# Nanobody mutations against a bacterial TIGR01741 family protein

The target is a bacterial TIGR01741 family protein: MTFEEKQSEMYNKIANEISGMIPVEWEKVYTIAYLDDEGGEVVFNYTKPGSDELNYYTDISRDYNISEKIFDDLWMNLYYLFMNLRDLFK

The starting nanobody, numbered sequentially along its chain, is: EVQLLESGGGEVQPGGSLRLSCAASGFAVSDYYMSWYRQAPGKQREWVSVIFPSGTIIYAESVKGRFTISRDNAKNTLYLQMSSLRAEDTAVYYCAKVNFIRLRATFYWGQGTLVTVKP

Computed backbone of the complex, before any changes:
């Protein structure tokens, strides 16, 4: 598998994970990861079809009555996908 | 007080195996995201593997199929079984307790144990 193929596969895994964390139809997703040796944070926001209003990932568990424990595990999956992406470029 | 103590590092031939241990005190390993990291000379610390409280396990792509993370809750100990070792696996290996608050991960680190795979 080439470097470009590995990169594309990892982007697809990240996109699929974020899509699975948003329990409604969406049009656009904006995401960024802040990663260092002391810890990290992964942020994503999304828009619903036909709207430019940003919806924040921090509100999903509350707004859709998803267990915080389940959502935390999903976020940790996403966090480690970004860690794997970062390590590909080392 | 939280304490993590790694052991089991040493010198090994390419293709060899080692088992690392991380004895934890001050908390139950089964309650936290527990992970292994490594740092080769001159490089940034690199994630290796994590085990979730739920039992979910994830590996870095570079070690998948060669390394196995596990825990023994009765001994409050985290393990990393390493096999098919390569020169690029040479590093100080760290056990970490992952603190997860408000969708942010921070880490408590052990002292590390050195693994050297001879060229």
């Amino acid at each position: 598998m080439t470097f470009e193929e590995k990169q594309s596969e990892m982007y697809n895994k990240i996109a699929n994970e974020i899509s699975g964390m948003i329990p409604v139809e969406w049009e656009k997703v904006y995401t960024i990861a802040y990663l260092d040796d002391e810890g990290g944070e992964v942020v994503f926001n999304y828009t619903k079809p036909g709207s430019d209003e940003l919806n924040y990932y921090t509100d999903i568990s509350r707004d859709y009555n998803i267990s915080e424990k389940i959502f935390d595990d999903l976020w940790m999956n996403l966090y480690y996908l970004f860690m794997n992406l970062r390590d590909l470029f080392k | 007080e939280v304490q993590l103590l790694e052991s089991g590092g040493g010198e090994v031939q390419p293709g060899g195996s080692l088992r690392l241990s991380c004895a934890a005190s001050g908390f139950a390993v089964s309650d936290y995201y527990m992970s292994w990291y490594r740092q080769a000379p001159g490089k940034q610390r690199e994630w290796v593997s994590v085990i979730f409280p739920s039992g979910t396990i994830i590996y870095a792509e570079s070690v998948k199929g060669r390394f196995t993370i596990s825990r023994d809750n009765a001994k409050n100990t985290l393990y990393l079984q390493m096999s098919s070792l390569r020169a690029e696996d040479t590093a100080v290996y760290y056990c970490a307790k992952v603190n997860f608050i408000r969708l942010r991960a921070t880490f408590y680190w052990g002292q590390g144990t050195l693994v050297t795979v001879k060229p």

Every structure and binding outcome here is a computed prediction, with nothing measured experimentally.

## 1. Y59S

If we swap in Y59S, does the binder hold onto the target any differently?

Not really; predicted binding is about the same. The starting nanobody cannot be placed reliably on the target, so the tyrosine's contacts are unknown, and the new CDR2 serine only grazes target N84. The starting design remains the parent sequence, the best so far and the basis of the next candidate.

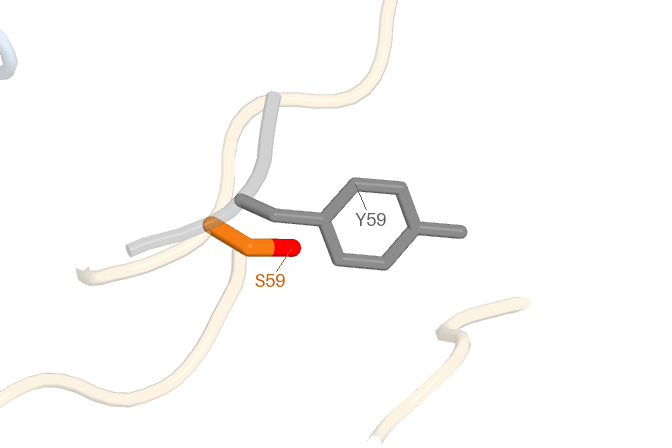
Y59S is shown with the old side chain gray and the new one orange; target residues, blue in close-ups, are too distant to be drawn here. Only one of the repeated predictions is pictured each time, with dashes for its possible hydrogen bonds; only those that persist from model to model count as bonds in the text.

## 2. F52M

True or false: relative to the parent sequence, F52M would favor binding?

False; it is predicted to disfavor binding. A flexible chain replaces an aromatic ring in CDR2. The ring's shape may matter, but neither version has a dependable pose to show why.

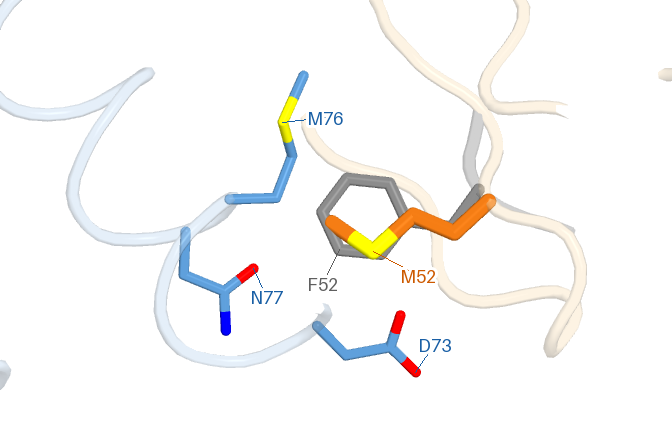
F52M is shown with target D73, M76 and N77.

## 3. Y33M

Would you expect Y33M to destabilise the binder–target complex?

Yes, the modelled complex is likely destabilised. This CDR1 position loses both a ring and a hydroxyl group. Either could be useful, though the binder's placement is too uncertain to assign contacts.

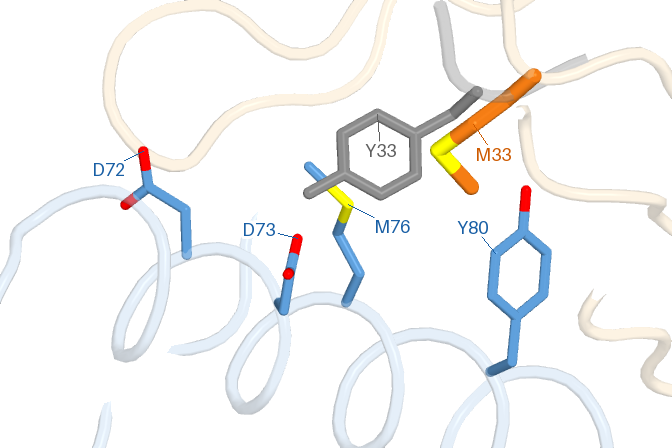
Y33M is shown with target D72, D73, M76 and Y80.

## 4. F52Q

Does swapping in F52Q change the binder's hold?

Yes, it is predicted to lose hold. Again no reliable pose emerges. Since polar glutamine and nonpolar methionine both fall short, the position seems to prefer a ring.

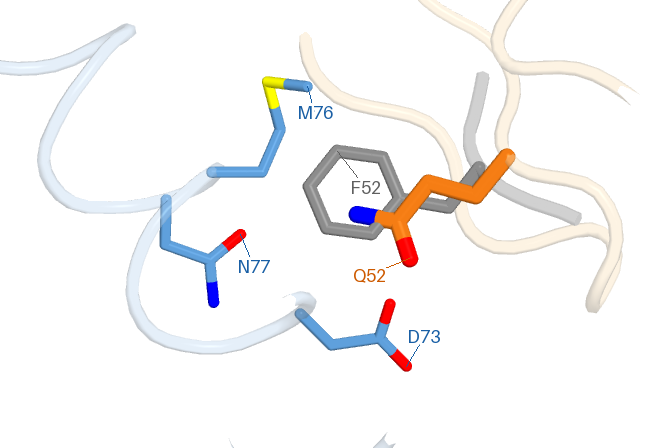
F52Q is shown with target D73, M76 and N77.

## 5. V50Y

True or false: V50Y would improve on the parent sequence's binding?

False; computed binding is weaker. Tyrosine may be too bulky to replace this small CDR2 valine, but there is no trustworthy pose to confirm crowding.

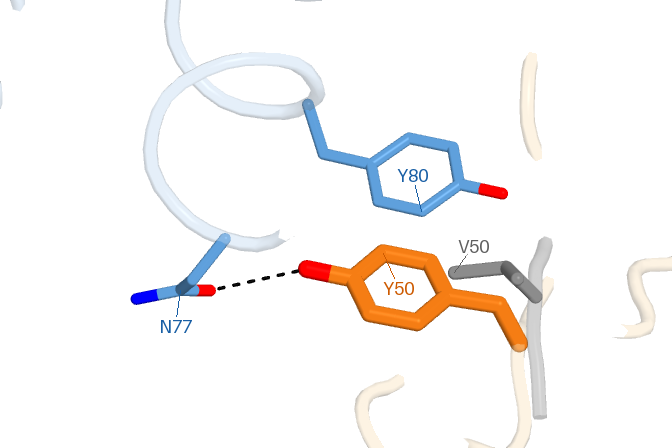
V50Y is shown with target N77 and Y80.

## 6. I58L

Would you expect I58L to make the complex less stable?

No, the complex is predicted to be stabilised. The binder now adopts a well-defined pose, with L58 in CDR2 resting against the ring of target Y80. Leucine and isoleucine differ only in branching, and without a reliable earlier pose the contacts cannot establish why the swap helps here. I58L joins the parent sequence.

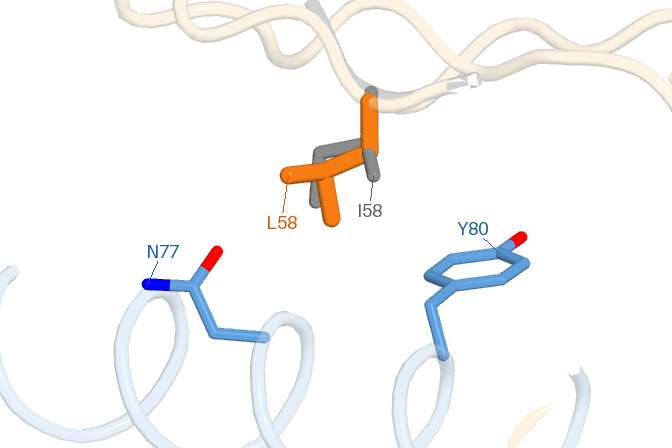
I58L is shown with target N77 and Y80.

## 7. R104E

With R104E, does the binder hold on any differently?

Yes, its predicted hold is far weaker, and its pose becomes uncertain. In the parent sequence, R104 in CDR3 only brushes target G40, E41 and W75. Charge acts beyond close contact, however, so placing a negative side chain near E41 plausibly turns attraction into repulsion. R104 stays.

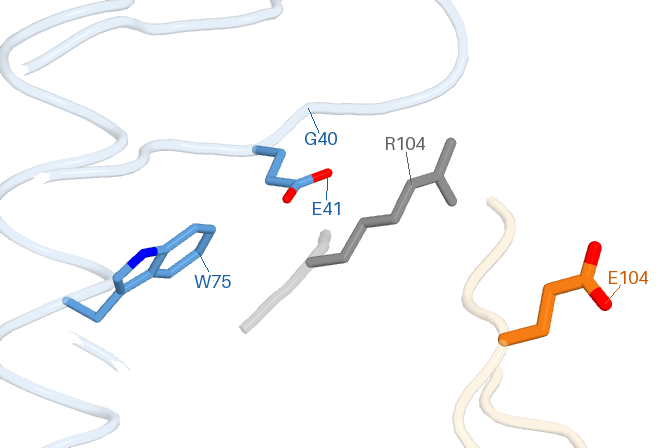
R104E is laid onto the parent sequence's pose, with target G40, E41 and W75.

## 8. F52M

True or false: with L58 now in the binder, F52M would favor binding?

False; it is predicted to disfavor binding strongly. Binder F52 lies against D73, M76 and N77 on a target helix, whereas the methionine candidate has no settled pose. A broad, rigid ring probably covers this patch better than a flexible chain, which would also fit the glutamine result.

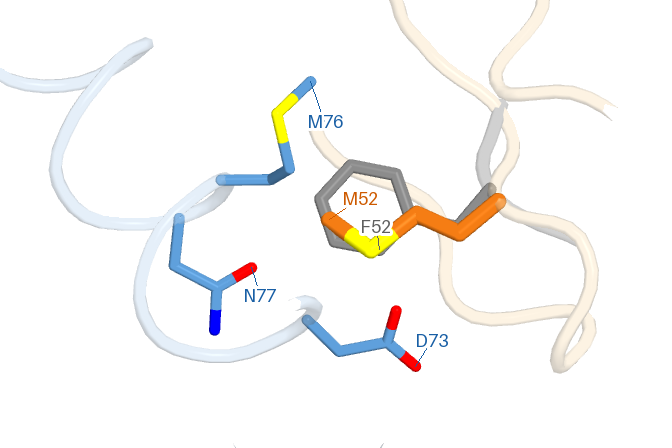
F52M is shown with target D73, M76 and N77.

## 9. L58H

Should we expect L58H to destabilise the complex?

No, predicted stability stays about the same. Leucine's contact with target Y80 gives way to a hydrogen bond from histidine to target N77, while binder F52 now reaches Y80. These changes may offset one another, and the parent sequence keeps L58.

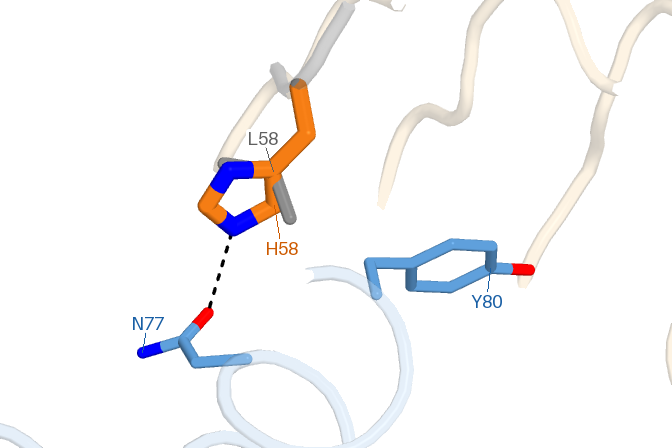
L58H is shown with target N77 and Y80.

## 10. A105V

If we introduce A105V, does the binder's grip change?

Yes, it is predicted to hold on better. Alanine at this CDR3 position touches target Y79 and forms a backbone-to-backbone hydrogen bond with target G40. Valine keeps both and also reaches target W75 and M76, probably filling a hydrophobic hollow more fully.

Elsewhere, binder R45 gains a backbone hydrogen bond to target K90, and binder F52 meets target Y80. A105V is carried forward.

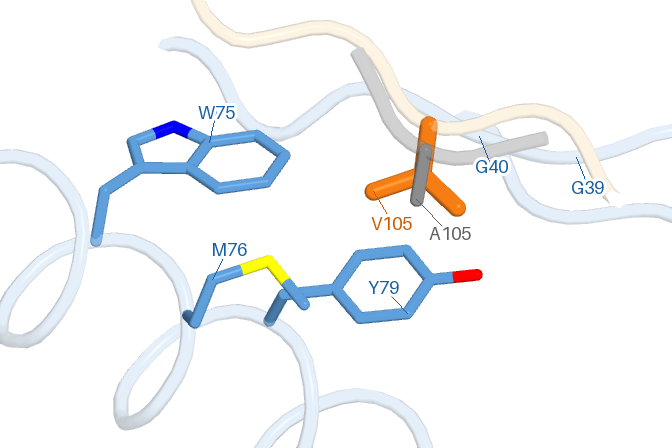
A105V is shown with target G39, G40, W75, M76 and Y79.

## 11. F100Y

True or false: compared with the parent sequence, F100Y would favor binding?

False; modelled binding is essentially unaffected. Both rings at this CDR3 position sit against target D72, W75 and M76, and tyrosine adds a hydrogen bond to D72. That bond may only repay the cost of taking the polar groups out of water. The mutation is not kept.

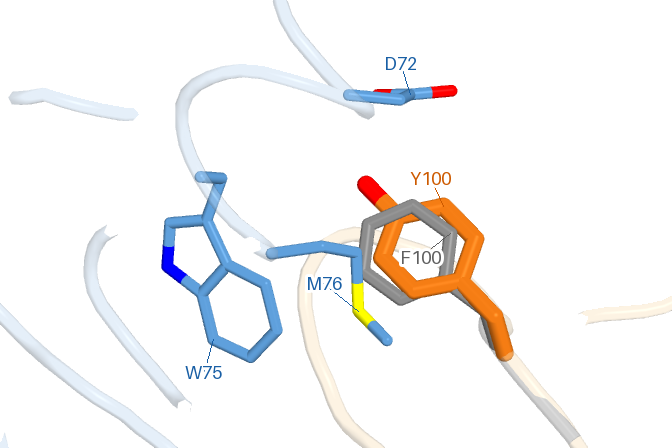
F100Y is shown with target D72, W75 and M76.

## 12. L103K

Would you expect L103K to destabilise the complex?

No, computed stability is much the same. L103 in CDR3 nestles among target Y57, T58, F71 and W75. Lysine keeps Y57 and F71, loses the other two, and forms salt bridges with target E68 and D72. Charge pairing appears to compensate for the lost packing, and L103 stays.

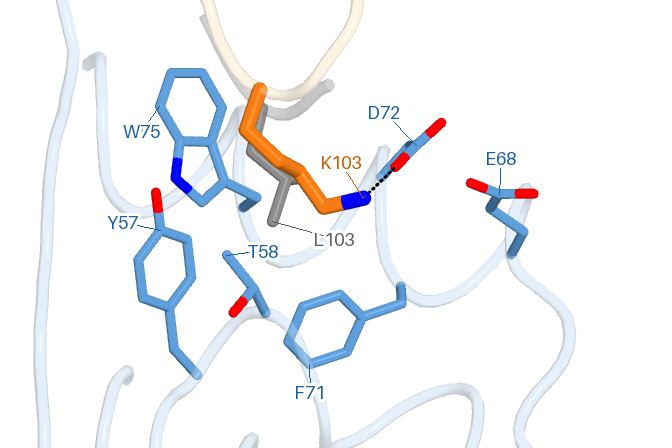
L103K is shown with target Y57, T58, E68, F71, D72 and W75.

## 13. Y59S

Does Y59S alter the hold of the current parent sequence?

Not really; the prediction is about as before. Tyrosine and serine each make only glancing contact with target N84, suggesting that this side chain contributes little. Y59 is retained.

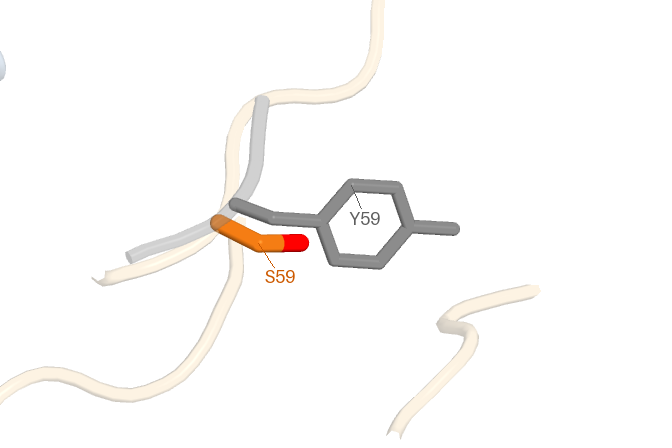
Y59S is shown with no target residue near enough to draw.

## 14. V105F

True or false: V105F would strengthen binding?

False; predicted binding is about equal. Phenylalanine preserves the backbone bond to target G40 and the contacts with W75, M76 and Y79, and adds G39. Binder L58 also reaches target N77, but binder R45 loses its backbone bond to target K90. The site seems to accept extra bulk without rewarding it, so V105 stays.

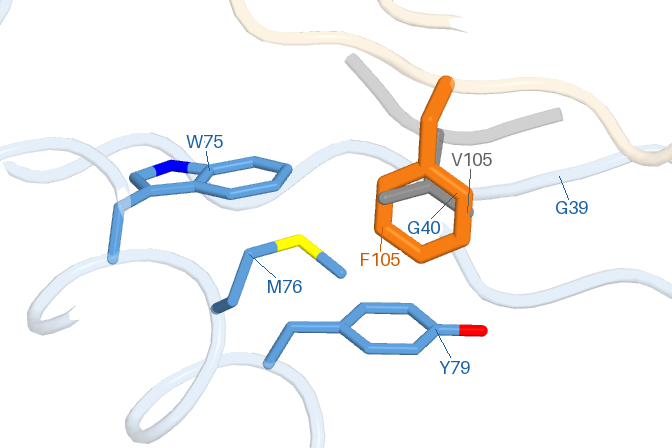
V105F is shown with target G39, G40, W75, M76 and Y79.

## 15. F107L

Is F107L likely to destabilise the complex?

No, the modelled complex is stabilised. Both residues at this CDR3 position lie against E38 and G39 in a target loop, but leucine adds a backbone-to-backbone hydrogen bond with E38. The smaller side chain may let the two main chains approach more closely. F107L enters the parent sequence.

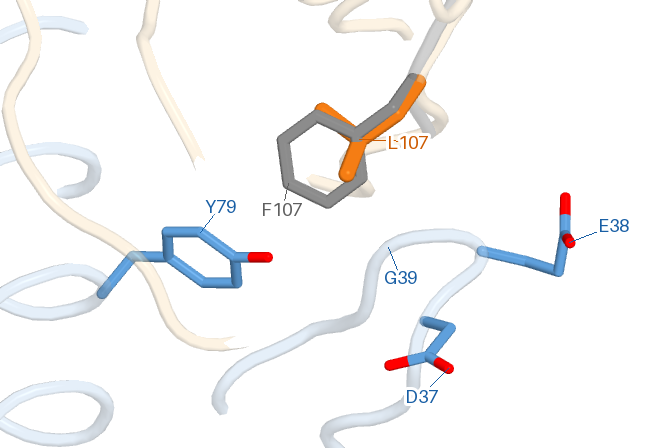
F107L is shown with target D37, E38, G39 and Y79.

## 16. F100L

If we swap in F100L, does the binder hold on any differently?

Yes, its predicted hold improves. Leucine touches the same target residues as phenylalanine, D72, W75 and M76, so the contacts alone do not explain the gain. It may fit this helical surface more comfortably than either aromatic residue. F100L is carried forward.

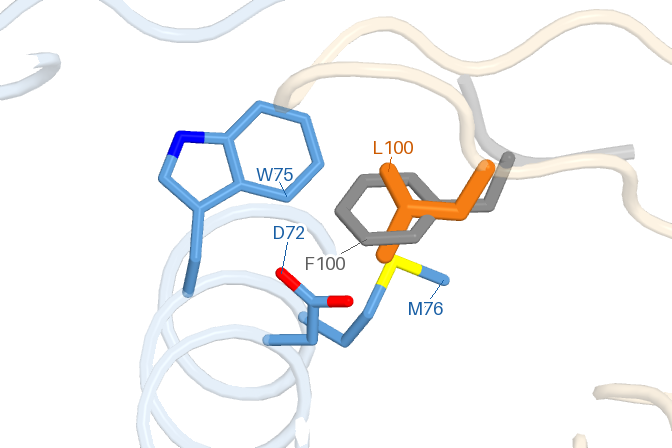
F100L is shown with target D72, W75 and M76.

## 17. Y33E

True or false: relative to the parent sequence, Y33E would favor binding?

False; it is predicted to disfavor binding. Binder Y33 hydrogen-bonds to target D73 and leans on M76. Glutamate keeps the M76 contact and bonds to target Y80, but puts a negative charge beside D73. Binder F52 loses contact with target D73 and N77, and binder S54 loses its bond to D73, although binder W109 gains contact with target D37.

Repulsion probably disturbs this patch. The earlier loss with uncharged methionine suggests that tyrosine itself also matters, and Y33 stays.

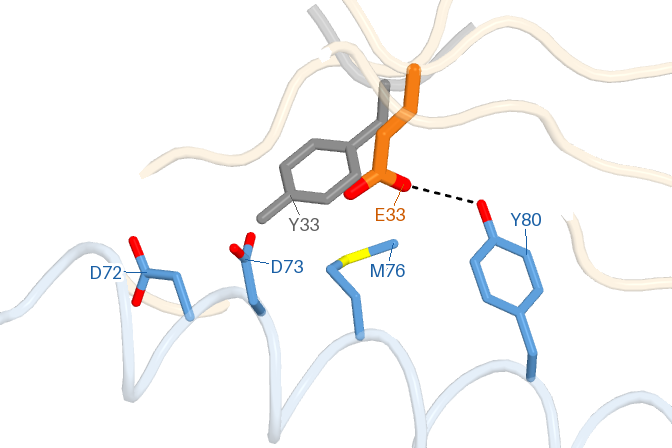
Y33E is shown with target D72, D73, M76 and Y80.

## 18. L58I

Would you expect L58I, which restores the starting residue, to destabilise the complex?

No, predicted stability stays about the same. Isoleucine rests against target Y80 as leucine does, and binder Y59 gains a backbone hydrogen bond to target N84. Leucine's earlier advantage seems to depend on context, perhaps fading once CDR3 fits better. The parent sequence keeps L58.

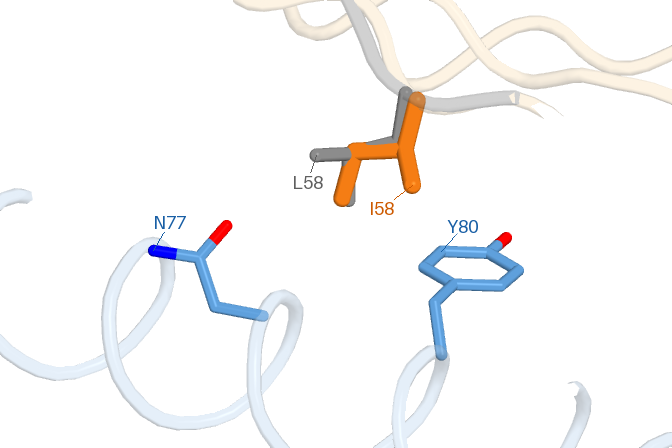
L58I is shown with target N77 and Y80.

## What this target wants from a binder

The best design overall carries I58L/F100L/A105V/F107L. It is predicted to bind far better than the starting nanobody, with a confidently modelled interface.

Its sequence is: EVQLLESGGGEVQPGGSLRLSCAASGFAVSDYYMSWYRQAPGKQREWVSVIFPSGTILYAESVKGRFTISRDNAKNTLYLQMSSLRAEDTAVYYCAKVNLIRLRVTLYWGQGTLVTVKP

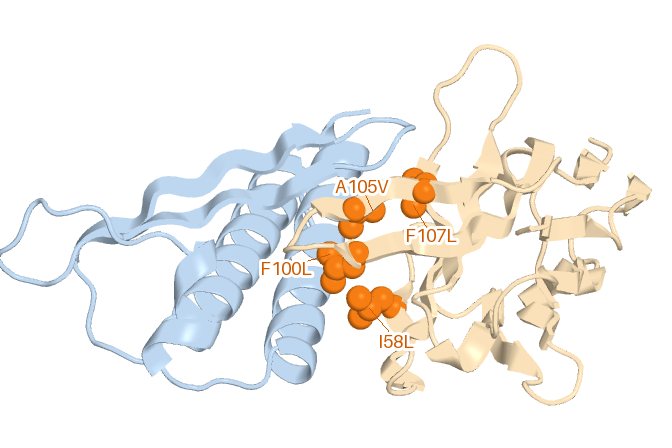
The final complex is shown with the target pale blue, the binder pale orange and the side chains of I58L/F100L/A105V/F107L as orange spheres.

The predictions favor hydrophobic coverage of the target helix bearing W75, M76, Y79 and Y80. In the binder's CDR3, that means leucine over an aromatic ring at 100, and something larger than alanine at 105, where valine suffices. Position 103 accepts either leucine for packing or lysine for salt bridges. Farther along the helix, binder W47, V50 and L58 meet target Y80, while binder Y37 and W47 cover target M83.

Along the target's loop and strand, the favored design makes main-chain hydrogen bonds from binder 105 to target G40 and from binder 107 to target E38, with leucine preferred to phenylalanine at 107. Binder R104 supplies a positive charge that pairs with target E41 in the final model. Around target D73, the predictions favor keeping the ring of binder F52 and the hydrogen-bonding Y33, accompanied by S54.

The binder changes predicted to be worth avoiding are negative charges at 33 or 104, flexible replacements for the rings at 33 and 52, and tyrosine at 50, though that is tried only in the starting design. Position 59 tolerates serine, and position 58 allows some variation depending on the rest of the binder.